The target is the probable glycine cleavage system H protein 1 of Sulfolobus acidocaldarius, and the binder is a helical minibinder of 67 residues. Every structure and outcome here is a computed prediction, and none has been measured in an experiment.

Target sequence: MSVVIDGKYLILKDRHYTETDEWILINGNIATVGITDYAQKKLKDIVGIELPQVGREVTIGEQVAVVESVKAAADIFSPLSGSVLEVNKELQSSPETINKDPYGRGWIFKLKIKDEKEVSKLLNFEQYIISIKQREGI

Starting binder: RSMLERLEEALEVLPPYAREVADRKLRVLEEFPDDEELVEEASRALDIIIKLGRRRRAMYEEAARRQ

The site combines the target's strand residues V47, E50 and E68, loop residues D45 and V70, and a helical patch around P95 and E96. At the start, the binder's P15 and its second helix (Y17, A18, V21, R24) cover D45, V47 and that patch. Its third helix lays A45, I48 and I49 against V70, while L52, R55 and R56 meet the glutamates on the strands.

Each design edits the best binder so far, called the incumbent, and is compared with it.

## Design 1: R44→Q/M59→K

With R44→Q/M59→K, interaction with the target is predicted to be favoured. On the binder's third helix, M59 only grazes the target's E50, whereas K59 forms a salt bridge with it. Q44 brushes the target's V70, where R44 had no lasting contact. The new charge pair is the likelier source of the gain, though the edits are not tested separately. Both carry forward.

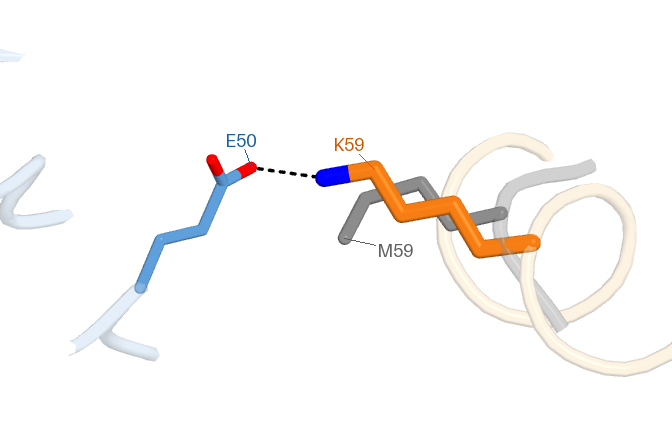
M59→K beside the target's E50, with the old side chain in gray, the new one in orange and the target in blue. These views use one predicted model apiece and draw its polar contacts as dashes; a bond that most other predictions lack is treated as absent in the text.

## Design 2: L52→R

L52→R, applied to the incumbent, yields a much looser predicted binder. L52 rests against the target's E68, so arginine might seem a natural partner, yet the binder can no longer be placed reliably. The target's nonpolar V47, A72 and A73 lie nearby, and a charged group may be hard to accommodate among them.

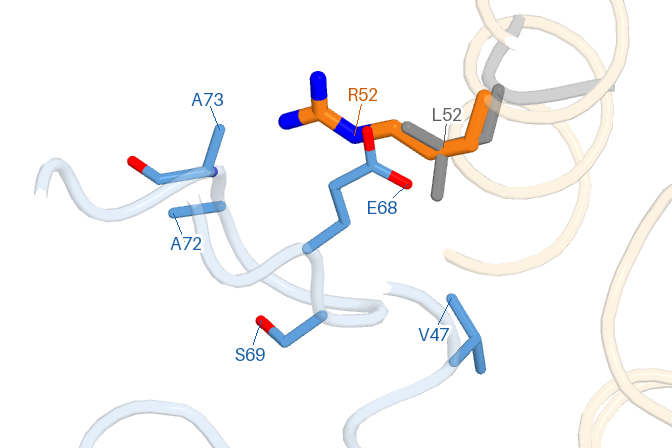
L52→R with the target's V47, E68, S69, A72 and A73.

## Design 3: Y17→L/R24→Q

Carrying Y17→L/R24→Q, the binder is expected to interact far more weakly than the incumbent. Y17 hydrogen-bonds to the target's D45 and lies against D45 and E96, while R24 makes a salt bridge to D45. The variant has no dependable bound arrangement. Leucine cannot donate that hydrogen bond and glutamine has no charge, so the pair plausibly undermines the second helix's hold on D45.

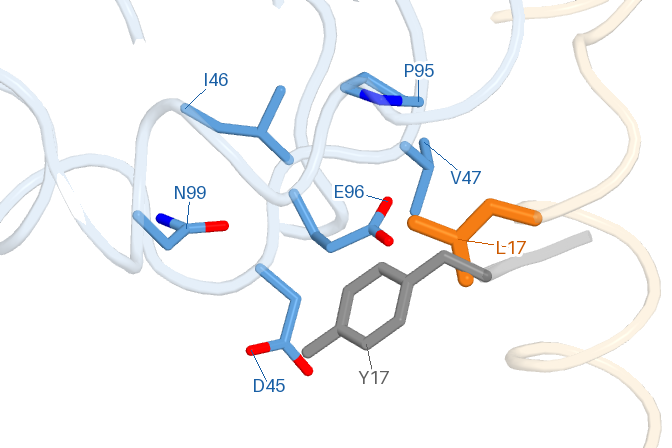
Y17→L near the target's D45, V47, P95 and E96.

## Design 4: I48→N/R56→H

Given I48→N/R56→H, the binder is now predicted to bind more readily. I48 leans on the target's V70 and K71, while N48 stays against V70 and adds a hydrogen bond to its backbone. H56 replaces the salt bridge from R56 to the target's E68 with a hydrogen bond. An amide suits exposed loop backbone, but either edit could account for the gain. Both join the incumbent.

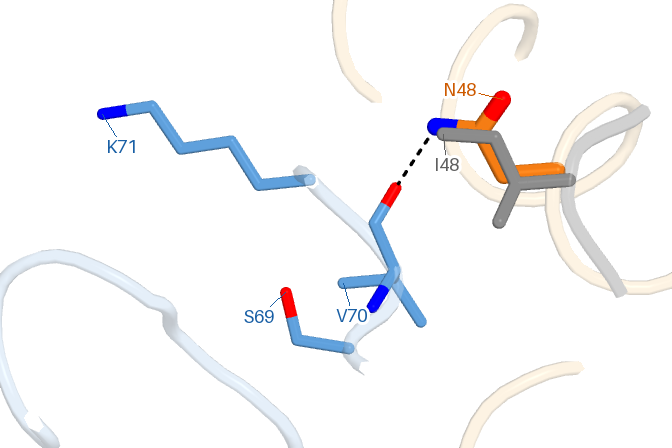
I48→N beside the target's S69, V70 and K71.

## Design 5: Y17→K/A45→K

Relative to the incumbent, Y17→K/A45→K is predicted to bind far worse. Y17 normally sits against the target's D45 and E96, and A45 against V70, but with the lysines no convincing complex emerges. Positive charge alone is apparently not enough for this acidic site. One edit gives up a flat ring and the other puts a long, charged chain beside a valine, and either could be costly.

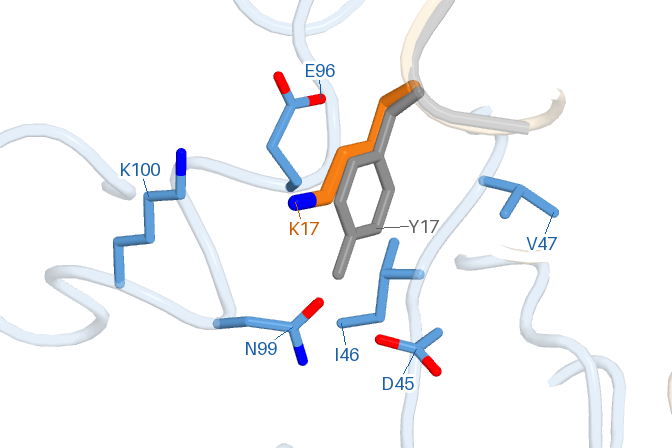
Y17→K laid onto the earlier design's pose, near the target's D45, E96 and K100.

## Design 6: N48→Y/R55→L

Under N48→Y/R55→L, the modelled interaction is strongly disfavoured. Y48 reaches beyond the target's V70 to touch S69 and A72, and its backbone hydrogen-bond partner is A73 instead of V70. L55, however, loses the salt bridges from R55 to the target's E50 and E68 and finds no replacement. That loss may outweigh the tyrosine's reach, or the bulky ring may itself fit poorly. Touching more of the target at one position does not guarantee a better design.

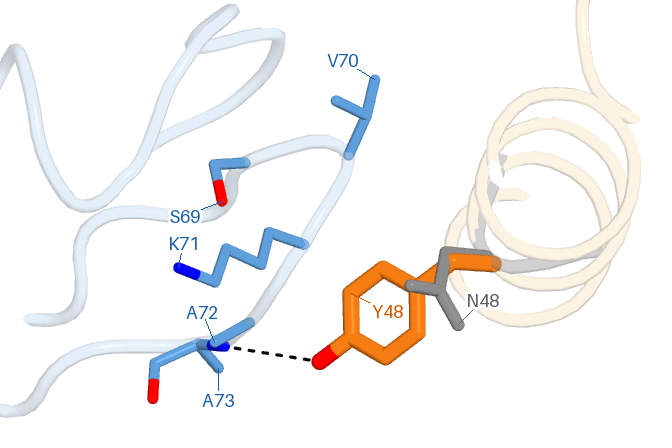
N48→Y with the target's S69, V70, A72 and A73.

## Design 7: Y17→A/E41→M

Applying Y17→A/E41→M gives what is computed to be a much looser binder, with no settled position on the target. E41 has no stable contact in the incumbent, whereas alanine at 17 removes the ring and hydroxyl that meet the target's D45 and E96. Suspicion falls mainly on Y17→A, although an effect of M41 on the third helix cannot be excluded.

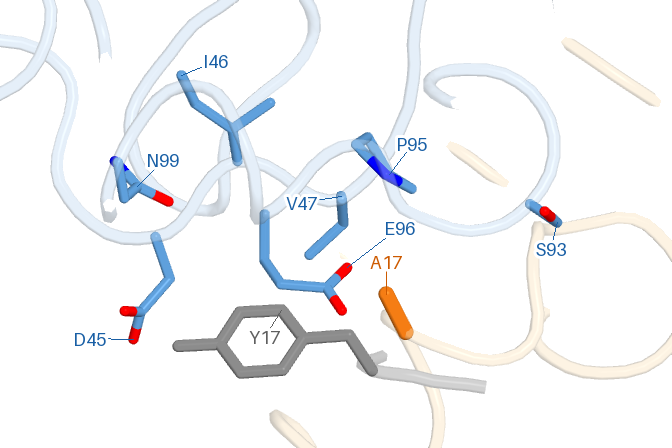
Y17→A near the target's D45, V47, P95 and E96.

## Design 8: N48→M

With N48→M, the binder forms a predicted interaction stronger than the incumbent's. Methionine surrenders the hydrogen bond to the backbone of the target's V70, but nestles against both V70 and A72. A flexible, nonpolar chain seems to suit these small hydrophobic residues better than an amide, which must shed water to make its bond. The edit stands alone, so it earns the credit, and it is kept.

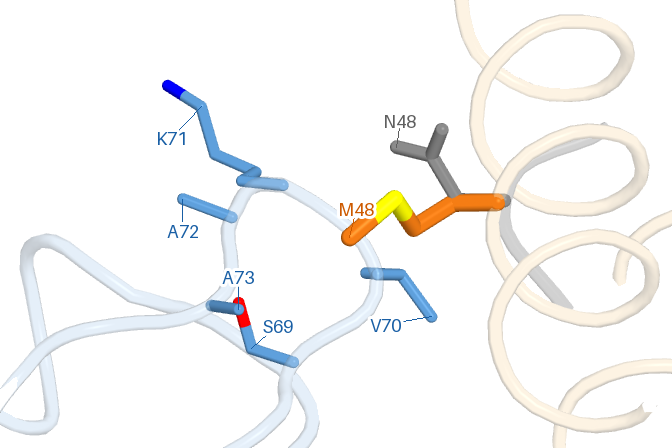
N48→M beside the target's V70, K71 and A72.

## Design 9: A18→V/R24→K

After A18→V/R24→K, the binder is expected to bind much less readily. V18 touches the target's V47 as alanine did, but K24 does not keep the salt bridge to the target's D45, which passes to the binder's K25. The binder's Y17 also loses its hydrogen bond and packing with D45, and P15 leaves V47. Two conservative-looking edits appear to shift the second helix, through extra bulk at 18, shorter reach at 24, or both.

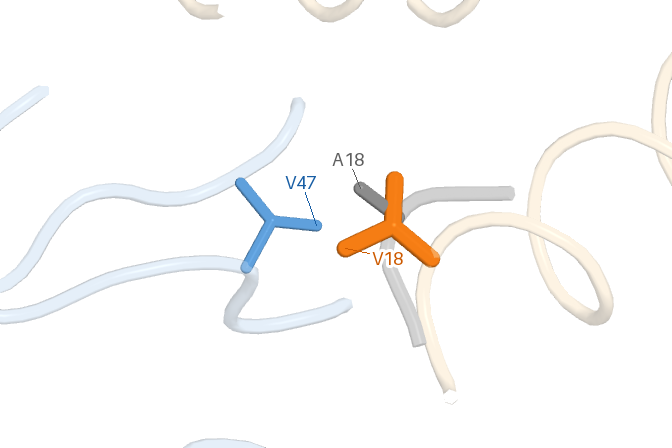
A18→V against the target's V47.

## Design 10: Y17→R/M48→I

Compared with the incumbent, Y17→R/M48→I binds far worse in the prediction. R17 trades the tyrosine's hydrogen bond and packing at the target's D45 for a salt bridge, and still touches E96. I48 contacts the target's V70 and K71, where methionine covered V70 and A72. Losing the ring or the A72 contact may matter, but these reasonable-looking contacts do not explain so large a drop.

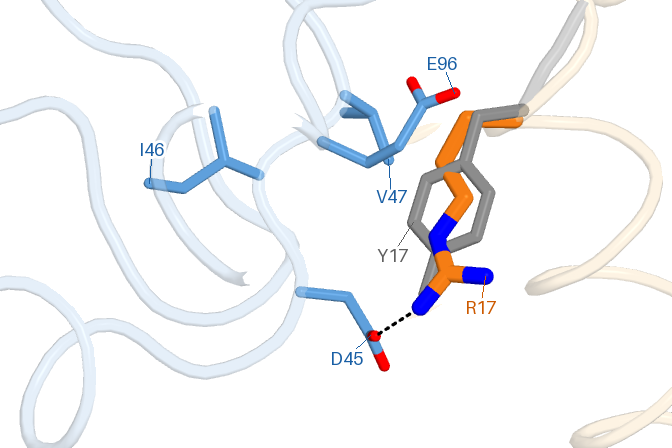
Y17→R with the target's D45, I46, V47 and E96.

## Design 11: P15→G/M48→V

In the P15→G/M48→V variant, binding is predicted to be heavily disfavoured. The binder's loop residue P15 sits against the target's V47, S93 and P95, and glycine holds none of them. V48 keeps the target's V70 but falls short of A72. Elsewhere, the binder's Y17 gains contact with V47, and H56 stops packing against the target's E68. Both edits remove nonpolar surface, and glycine probably loosens the loop as well.

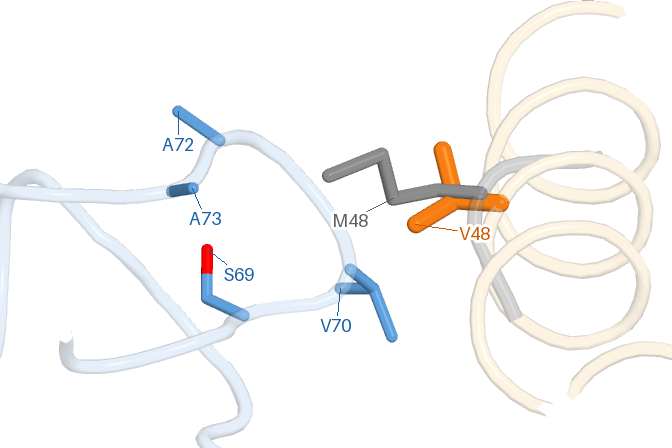
M48→V near the target's S69, V70, A72 and A73.

## Design 12: E36→P/L52→Y

E36→P/L52→Y yields a tighter predicted binder. Where L52 touched only the target's E68, Y52 spreads across V47, E68, S69 and A73 and hydrogen-bonds to the backbone of S69, A72 and A73. The binder's I49 loses its contact with the target's V70.

Tyrosine offers a broad ring for packing and a hydroxyl for backbone groups, a good match for this mixed surface. Position 36 makes no lasting contact before or after, so Y52 is the likely driver, though proline could influence the binder's own fold. Both edits carry forward.

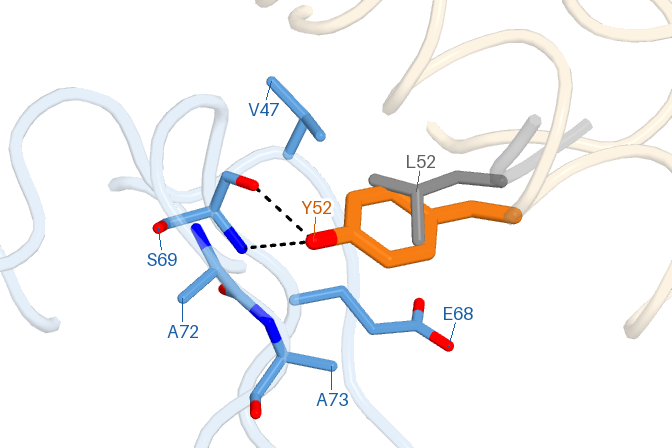
L52→Y among the target's V47, E68, S69, A72 and A73.

## Design 13: P15→T/Y52→R

Carrying P15→T/Y52→R, the binder has a far weaker modelled interaction than the incumbent, and its placement becomes uncertain. The edits remove both the proline, which now rests on the target's G48, S93 and P95, and the tyrosine with its backbone hydrogen bonds. Arginine at 52 was damaging by itself in design 2, so it may be enough to explain this result, leaving the threonine's share unknown.

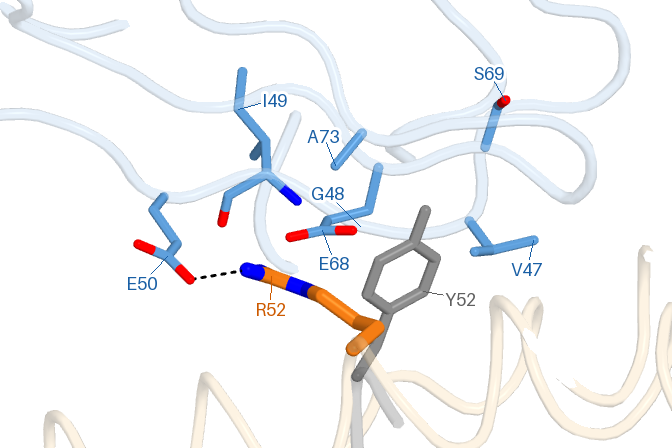
Y52→R with the target's V47, E50, E68, S69 and A73.

## Design 14: V21→A/R55→F

With V21→A/R55→F in place, the binder is predicted to engage the target much less readily. V21 covers the target's D45 and V47, and R55 now pairs with E50 alone. No trustworthy complex is found for the variant. Alanine may leave a gap beneath the second helix, while phenylalanine brings a large nonpolar ring to an acidic patch.

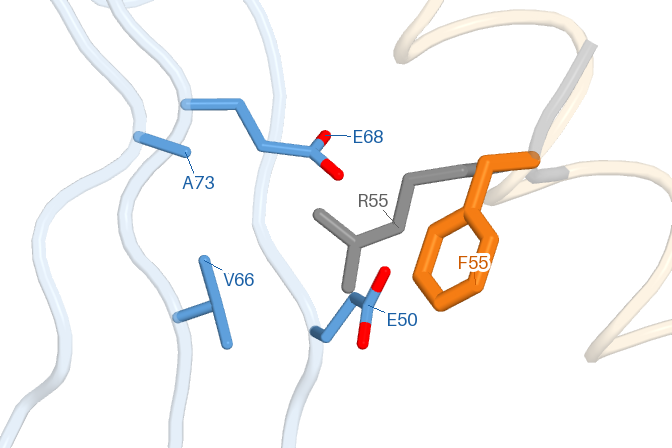
R55→F laid onto the earlier design's pose, near the target's E50, V66, E68 and A73.

## Design 15: P15→I/R24→K

Against the incumbent, P15→I/R24→K is expected to bind far worse. I15 retains the target's P95 but loses G48 and S93, and K24 again fails to hold D45. The binder's Y17 also comes away from D45, and A18 from the target's V47. The resemblance to design 9 suggests that lysine cannot replace arginine's longer reach and forked tip at 24, although neither design isolates that edit.

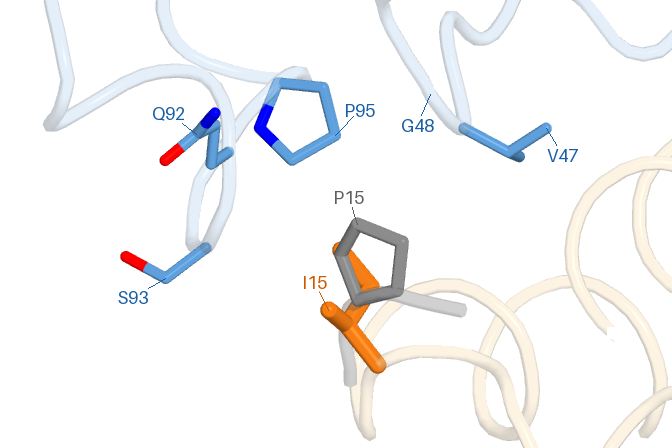
P15→I beside the target's V47, G48, S93 and P95.

## Design 16: A18→L

Under A18→L, interaction with the target is computed to be strongly disfavoured. A18 sits directly against the target's V47, and with leucine there the binder finds no reliable fit. Leucine is ordinarily a good partner for valine, so the likely problem is space: the helix seems to approach too closely to admit much more than a methyl group.

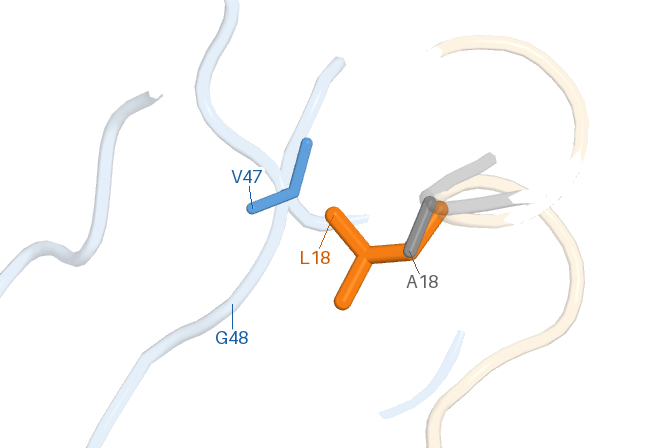
A18→L laid onto the earlier design's pose, beside the target's V47 and G48.

## Design 17: A18→M/H56→F

A18→M/H56→F produces a far looser binder in the prediction, again without a well-defined complex. Methionine may crowd the target's V47, which would fit the results with valine and leucine at 18. Phenylalanine also cannot supply the hydrogen bond that H56 makes as it lies against the target's E68, so both edits could contribute.

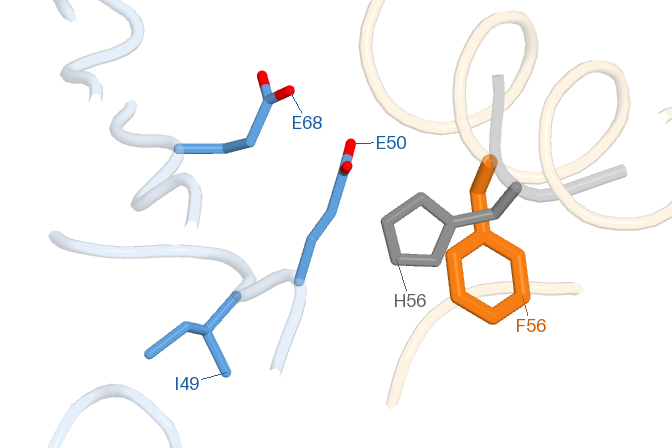
H56→F near the target's I49, E50 and E68.

## Design 18: Y17→H/R55→S

Carrying Y17→H/R55→S, the binder forms a predicted interaction that roughly matches the incumbent's. H17 still touches the target's E96 but loses D45, and S55 only skims E50, where arginine made a salt bridge. The contacts do not explain why these losses cost so little. A ring at 17 may matter more than its hydrogen bond, and a small polar residue at 55 may be easier to tolerate than leucine or phenylalanine. The incumbent stays.

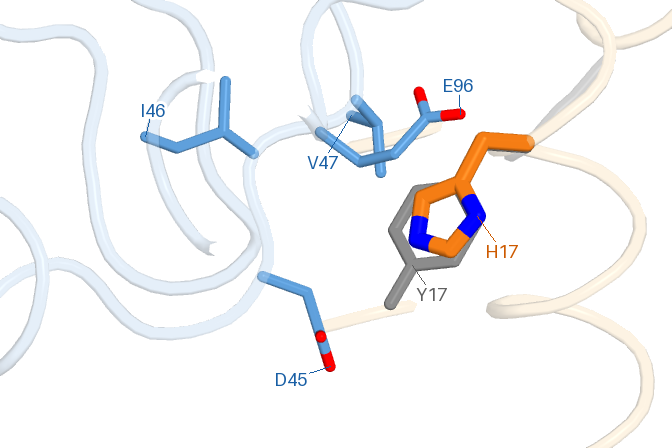
Y17→H with the target's D45, I46, V47 and E96.

## The final binder

The best overall is design 12, which is predicted to bind far better than the starting binder. Relative to the start, it carries E36→P/R44→Q/I48→M/L52→Y/R56→H/M59→K.

Final sequence: RSMLERLEEALEVLPPYAREVADRKLRVLEEFPDDPELVEEASQALDMIIKYGRRHRAKYEEAARRQ

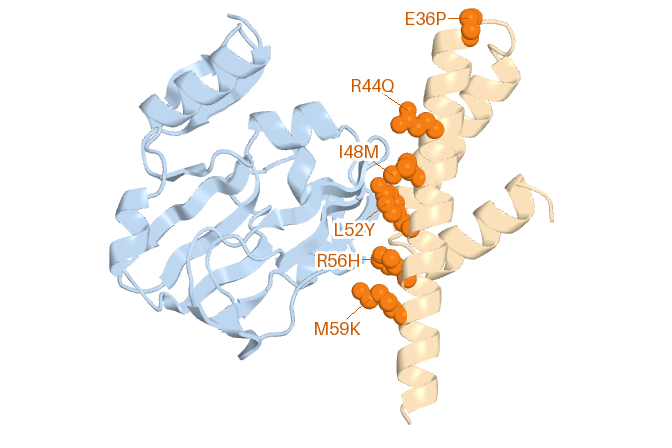
The whole final complex, with the target in pale blue, the binder in pale orange and the side chains that differ from the start as orange spheres.

## What this target wants

On the binder's third helix, the predictions favour tyrosine at 52, packing near the target's V47 and E68 and bonding to the backbone of S69, A72 and A73. They also favour a flexible, nonpolar methionine at 48 against V70 and A72, with a small alanine retained at 45. The target's E50 and E68 are best met by polar or positive side chains, here R55, H56 and K59, though the salt bridge from 55 appears dispensable in at least one combination.

Across the rest of the interface, the predictions favour keeping the binder's proline at 15, a polar aromatic ring at 17, alanine at 18, valine at 21 and arginine at 24. Together these fit around the target's D45, V47 and helical patch.

The clearest things to avoid, each tested alone, are arginine at 52 and the bulk of leucine at 18. Paired edits also argue, less directly, against replacing P15 or R24, non-aromatic residues at 17, and hydrophobic residues at 55 or 56. Although the site is acidic, the predictions favour positive charge only in particular places, with closely fitting, uncharged side chains between them.